# Mutating a nanobody against a Tahibacter PPC domain

One tyrosine stands out on the PPC domain-containing protein from Tahibacter sp.: it lies in a loop where CDR2 and CDR3 of our starting nanobody converge. All structures and binding effects described here are computed, not measured.

Target, possibly one domain of the protein: YGYSAVSNLSITGSFSTTSGNALQNGVPRTGLSGATSSTQTFTLAVPAGATNLRFVTSGGTGDADMYVKFGSAPTTSSYDCRPYLSGNNETCTITTAQAGTYYVMIRGYSAYSGLSLTGSFTP

Starting nanobody: EVQLVESGGGLVEAGGSLRLSCVASGLTFSTYPMAWFRQVPGQEREFVSHIEAYRGETYYADSVKGRFTISRDNAKNAMYLQMNELKPDDTAVYYCAAATPLLRNIFKPEEYSFWGQGTQVTVSS

In silico complex, binder last:
Amino acid sequence: YGYSAVSNLSITGSFSTTSGNALQNGVPRTGLSGATSSTQTFTLAVPAGATNLRFVTSGGTGDADMYVKFGSAPTTSSYDCRPYLSGNNETCTITTAQAGTYYVMIRGYSAYSGLSLTGSFTP
Amino acid sequence: EVQLVESGGGLVEAGGSLRLSCVASGLTFSTYPMAWFRQVPGQEREFVSHIEAYRGETYYADSVKGRFTISRDNAKNAMYLQMNELKPDDTAVYYCAAATPLLRNIFKPEEYSFWGQGTQVTVSS
């Protein structure tokens, strides 16, 4: 029994689970879904000097809220931006982008599906 | 001209209750998210509670959760704050506020376009 079993596992495969919530600049994450009150959190790494930083949700059915915060995960009571428009078409524009990690939480006000989330900036 | 007028403040002993009212005129009240803030002299205005216009969701500062209840009555153009189990630390001038259409952060006073003149709440021990 060599150690194949352990070695490597796998581990690499495990990426796919949690690290799948890292956004890539300008690339939509599509097909998002969740139950009422459920949350899921994504990240975007933003370099020094970035401009036009914005996070946009669109599409789908149901009603999801977007919460954005620099440096740590948002909560429903702690965020830098949470749009208060109804529906799934929401935008947070960050006028003065800081270098580092932005966190974006999607929370179901009601069950939602087919939602797209895009974070983007000009480097 | 938009006016927000608070009432219902006063002196109350610790453990007591008060109900604040805010009556609005000059705006389509049912479309405005509304909030209560409070201020002690020499300090910045502190978020107390918020109520959304359409969905009616309510939000509270941690220091008042479970003791205060925000509500609104769109037919009367009024918002209320029921304050129970009052503590000396709740002593402040309480302001009602109406948000901008571009509201992005309910906790920040600068996100609110219209403010009342305030009503004093004093809680004695």

Numbering is sequential along each chain, with no antibody scheme. The tyrosine is target Y84, flanked by binder E52, L103 and I106. Each variant is compared with the parent sequence, the best design so far.

## F107K

The F107K variant is predicted to lose affinity. In the parent, binder F107 in CDR3 rests against target S77 and Y79. The lysine variant cannot be placed reliably, but a flexible, charged chain is probably a poor substitute for a flat ring beside a tyrosine.

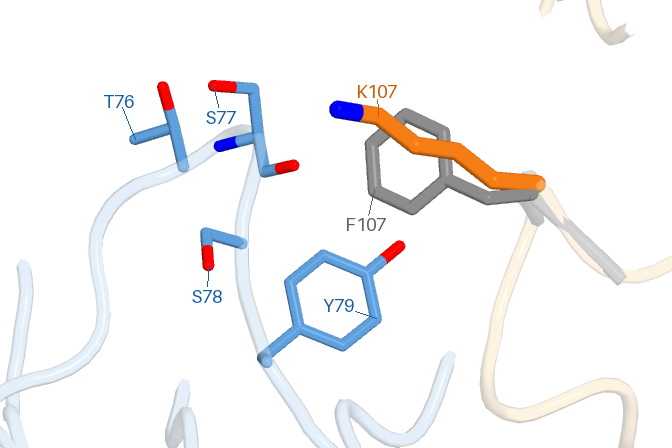
F107K overlaid on the parent pose near target S77 and Y79, with the old side chain gray, the new one orange and target residues blue. Each close-up shows one of several predicted models, with close polar atoms joined by dashes; a bond that most other predictions lack is treated as absent in the text.

## E57I

E57I leaves the nanobody about as good a binder in the prediction. Binder E57 in CDR2 touches target Y109, while the isoleucine's placement is uncertain. The glutamate's charge seems dispensable, but without a gain the parent stays.

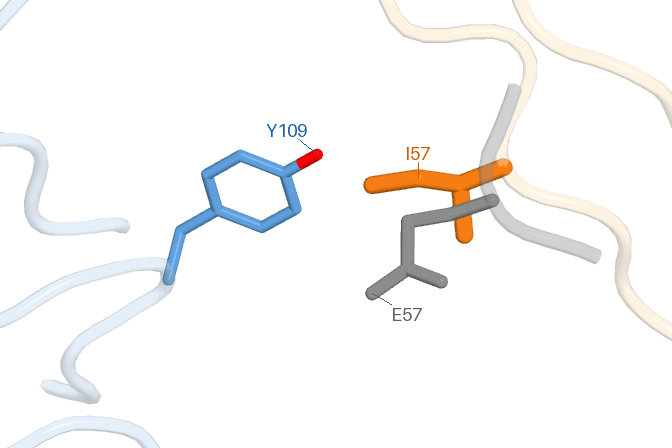
E57I beside target Y109.

## L103E + N105Y

The modelled complex bearing L103E + N105Y is likely looser than the parent's. In CDR3, L103 lies against target Y84, while N105 touches target Y79 and hydrogen-bonds to its backbone. No dependable pose emerges. Either a charge against the Y84 ring or a bulky replacement for asparagine could be responsible.

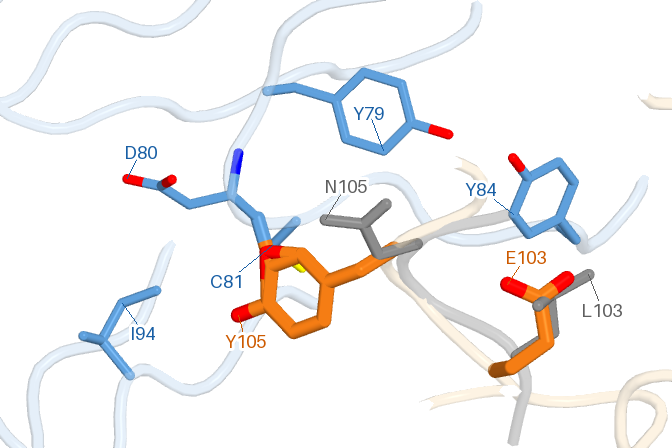
L103E + N105Y near target Y79, D80 and Y84.

## P101R + F107I

The computed verdict on P101R + F107I is probable impairment. Binder P101 only grazes target L85, but proline may help shape CDR3. Isoleucine keeps position 107 hydrophobic while giving up the ring beside target Y79. The pose is unresolved, and the two effects cannot be separated.

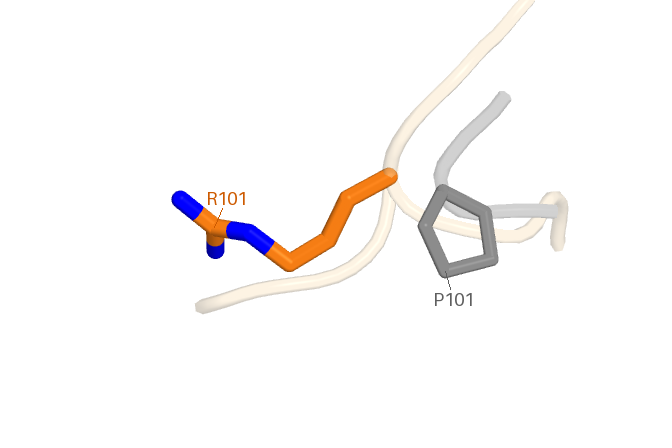
P101R overlaid on the parent pose, with no target residue close enough to draw.

## Y59K + F107M

In simulations, Y59K + F107M is predicted to bind less favorably than the parent. Binder Y59 in CDR2 merely brushes target R82 and Y84, and the new contacts are uncertain. Every replacement of F107 so far removes its ring, suggesting an aromatic preference, although only F107K tests the position alone.

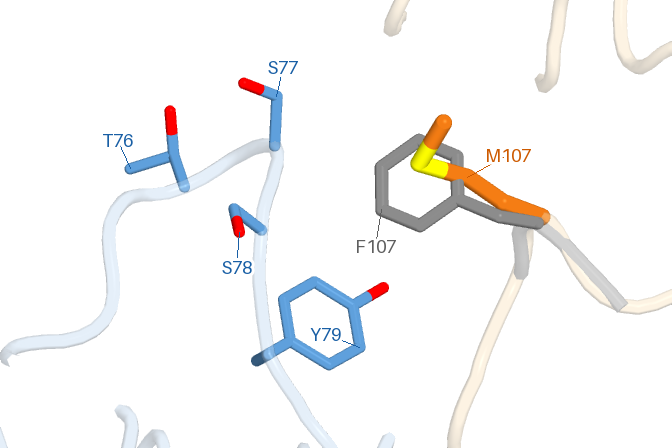
F107M overlaid on the parent pose near target S77 and Y79.

## R104K

The R104K variant is predicted to gain affinity. Like the arginine, this CDR3 lysine contacts target C81 and shares a backbone-to-backbone hydrogen bond with target R82, but it also reaches target P83. Elsewhere, binder Y59 settles onto target Y84, and binder L102 onto target L85. The slimmer side chain may let the loop seat more closely while retaining its charge. This variant becomes the parent sequence.

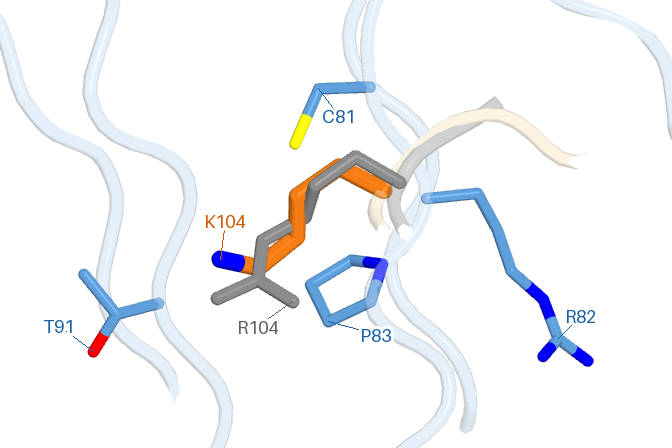
R104K among target C81, R82, P83 and T91.

## L102W + N105D

L102W + N105D leaves a much weaker predicted binder, with no trustworthy pose. Tryptophan may be too large for the contact L102 makes with target L85. Aspartate cannot donate a hydrogen bond to the target Y79 backbone as asparagine can, and it brings negative charge near target D80.

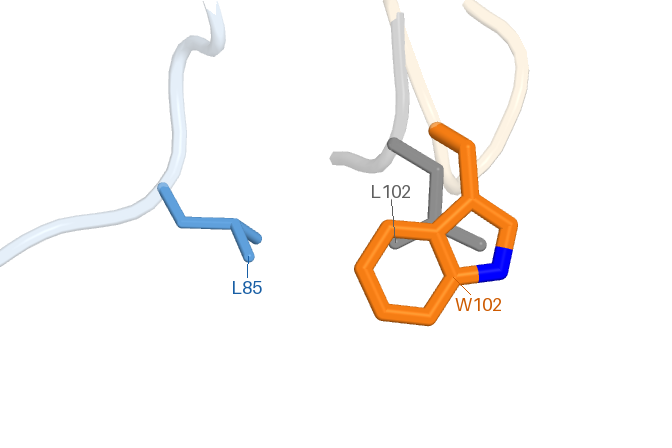
L102W overlaid on the parent pose beside target L85.

## E52R + L103S

The modelled E52R + L103S complex is likely far looser than the parent's. Binder E52 forms a salt bridge with target R82, and both E52 and L103 lean on target Y84. The variant's pose is uncertain, but arginine would plausibly turn attraction into repulsion, while serine offers the ring little hydrophobic surface.

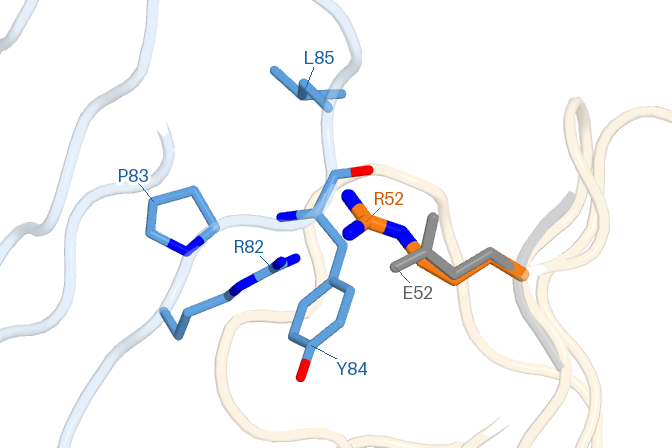
E52R overlaid on the parent pose near target R82 and Y84.

## P33E + I106A

For P33E + I106A, the calculation points to probable improvement. In CDR1, P33 has no lasting target contact, whereas E33 reaches target Y84. In CDR3, alanine gives up isoleucine's contact with Y84, and its backbone hydrogen-bonds to target Y79.

Binder H50 also meets Y84, and binder K104 hydrogen-bonds to the target T91 backbone, while binder Y59 and L102 lose their contacts with Y84 and L85. The nanobody appears to resettle around the tyrosine, though neither mutation can be credited alone. Both enter the parent sequence.

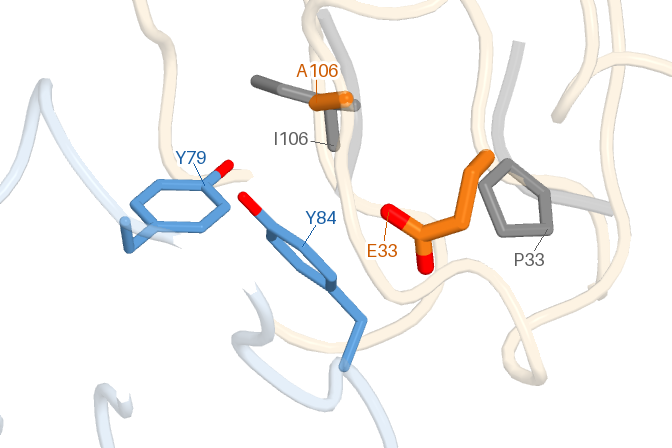
P33E + I106A beside target Y79 and Y84.

## Y54R + R55T

In simulations, Y54R + R55T is predicted to bind far more favorably than the parent. Previously, binder Y54 touches target S86, while binder R55 forms salt bridges with target D63 and D65 and lies against target Y109. Now R54 takes over the R55 contacts, still close to the like charge of target R82, and T55 also touches Y109. Binder Y59 gains target S77 and binder L102 regains L85, while binder E57 leaves Y109.

Since the same aspartates are engaged, the benefit may come from a better approach angle for the arginine. The pair is carried forward.

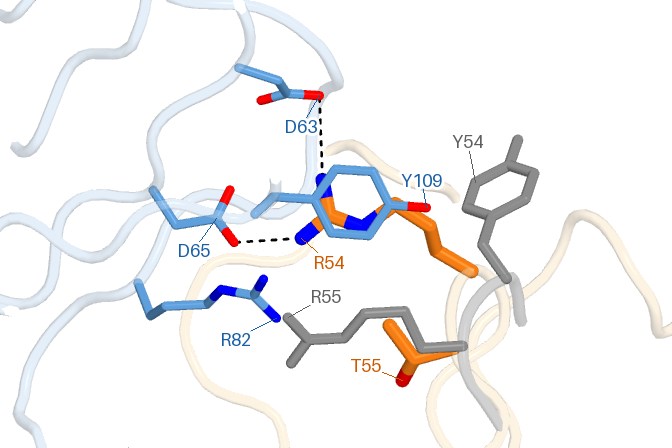
Y54R + R55T near target D63, D65, R82 and Y109, with the old binder overlaid on the new pose.

## L103R + A106Y

The L103R + A106Y variant is expected to lose much of its affinity. In the current parent, binder L103 and A106 both touch target Y84, and their backbones hydrogen-bond to target Y84 and Y79, respectively. The variant has no reliable placement; larger side chains may crowd this close fit.

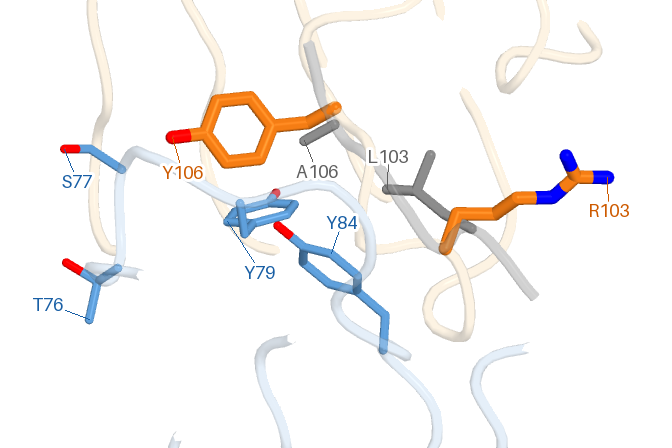
L103R + A106Y overlaid on the parent pose near target Y79 and Y84.

## L103M + N105S

L103M + N105S leaves a far weaker binder in the model, again without a clear pose. Binder N105 now rests on target Y79 and hydrogen-bonds to the target D80 backbone, which serine may be too short to reach. Methionine stays hydrophobic but lacks leucine's branched shape against Y84. Either change could matter.

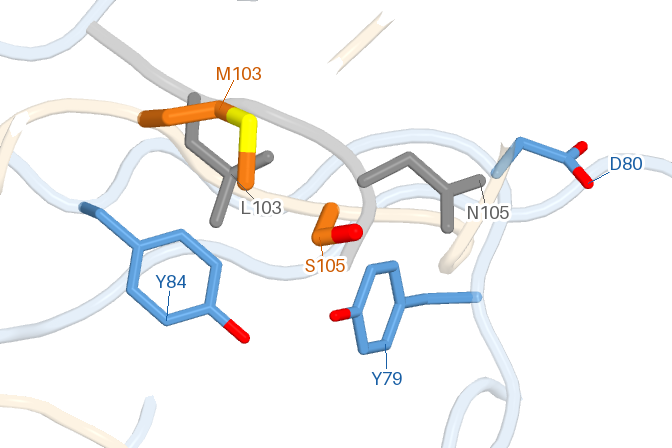
L103M + N105S overlaid on the parent pose near target Y79, D80 and Y84.

## E52D + E57Y

The computed E52D + E57Y complex is likely much looser, and its geometry is uncertain. Aspartate preserves the charge of E52 but may fall short of target R82 and Y84. Binder E57 now only skims target R107, yet the added bulk of tyrosine could also contribute.

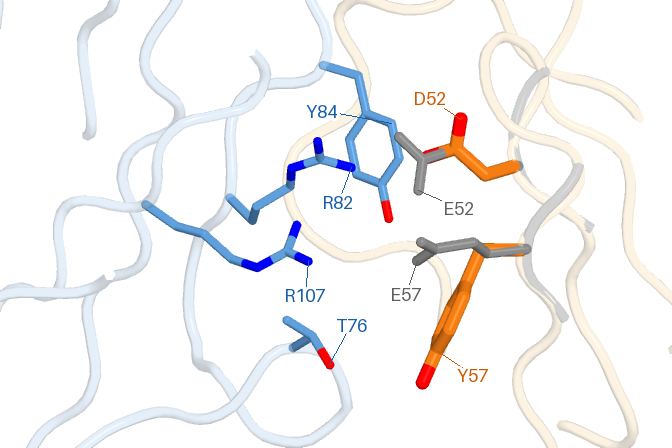
E52D + E57Y overlaid on the parent pose near target R82, Y84 and R107.

## T55E + L102G

The prediction for T55E + L102G is probable, and large, impairment. Binder E55 still touches target Y109, but G102 loses the leucine's contact with target L85. Glycine may also loosen CDR3, and glutamate may be unwelcome near the target's aspartates.

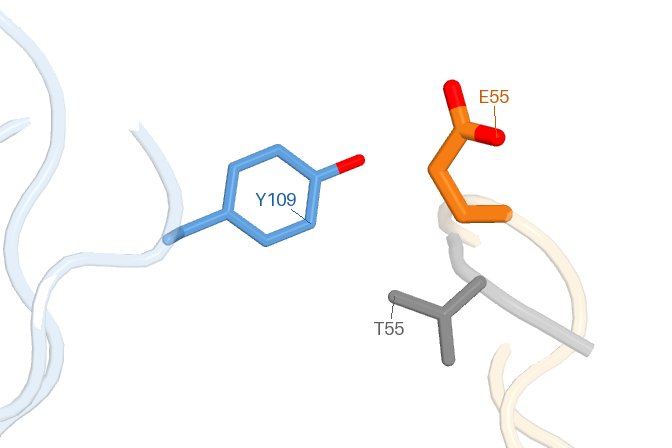
T55E beside target Y109.

## R54I + L102H

In simulations, R54I + L102H is predicted to bind far less favorably than the parent and finds no convincing pose. Isoleucine cannot form salt bridges with target D63 and D65, and histidine is a more polar partner for target L85. Both plausibly contribute to the predicted loss.

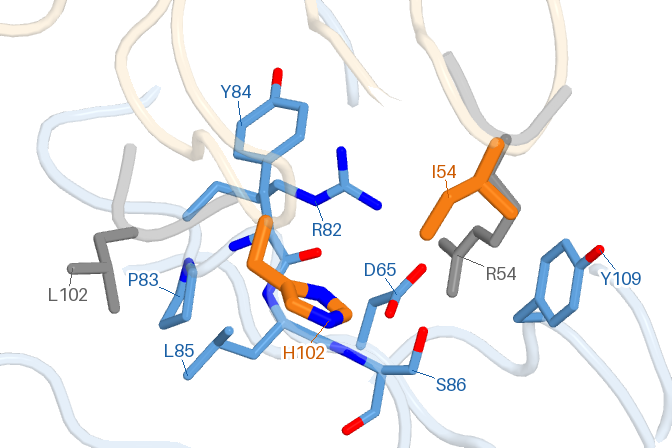
R54I + L102H overlaid on the parent pose near target D65, L85 and Y109.

## What the target wants

The best design carries P33E + Y54R + R55T + R104K + I106A. It is predicted to bind far better than the start, with a confidently modelled interface.

Final nanobody: EVQLVESGGGLVEAGGSLRLSCVASGLTFSTYEMAWFRQVPGQEREFVSHIEARTGETYYADSVKGRFTISRDNAKNAMYLQMNELKPDDTAVYYCAAATPLLKNAFKPEEYSFWGQGTQVTVSS

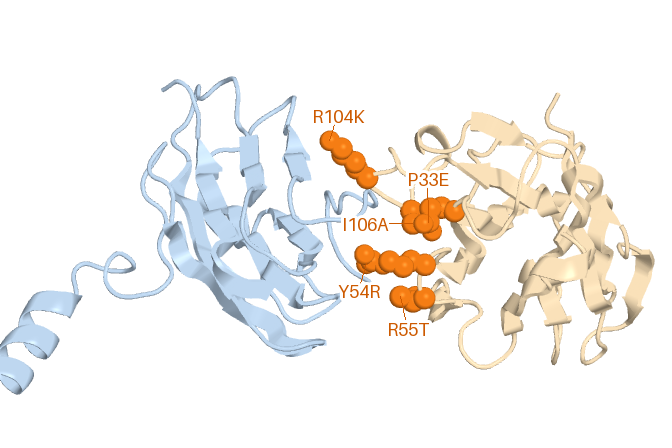
The final complex, with the target pale blue, the binder pale orange and mutated side chains as orange spheres.

The predictions favor a CDR3 whose backbone pairs with target R82, Y84 and L85. Its preferred side chains are leucines at 102 and 103 against L85 and Y84, lysine at 104 along C81 and P83, and N105 and aromatic F107 against Y79. Binder E33, H50 and a small A106 help enclose Y84.

In CDR2, they favor complementary charges: glutamate at 52 for target R82, and arginine at 54 for target D63 and D65, with T55 beside target Y109.

The models argue against removing the F107 ring, reversing or shortening E52, dropping the charge at 54, enlarging A106, or replacing L102, L103 or N105. Apart from F107K, those warnings come from paired mutations, so each position's share remains uncertain.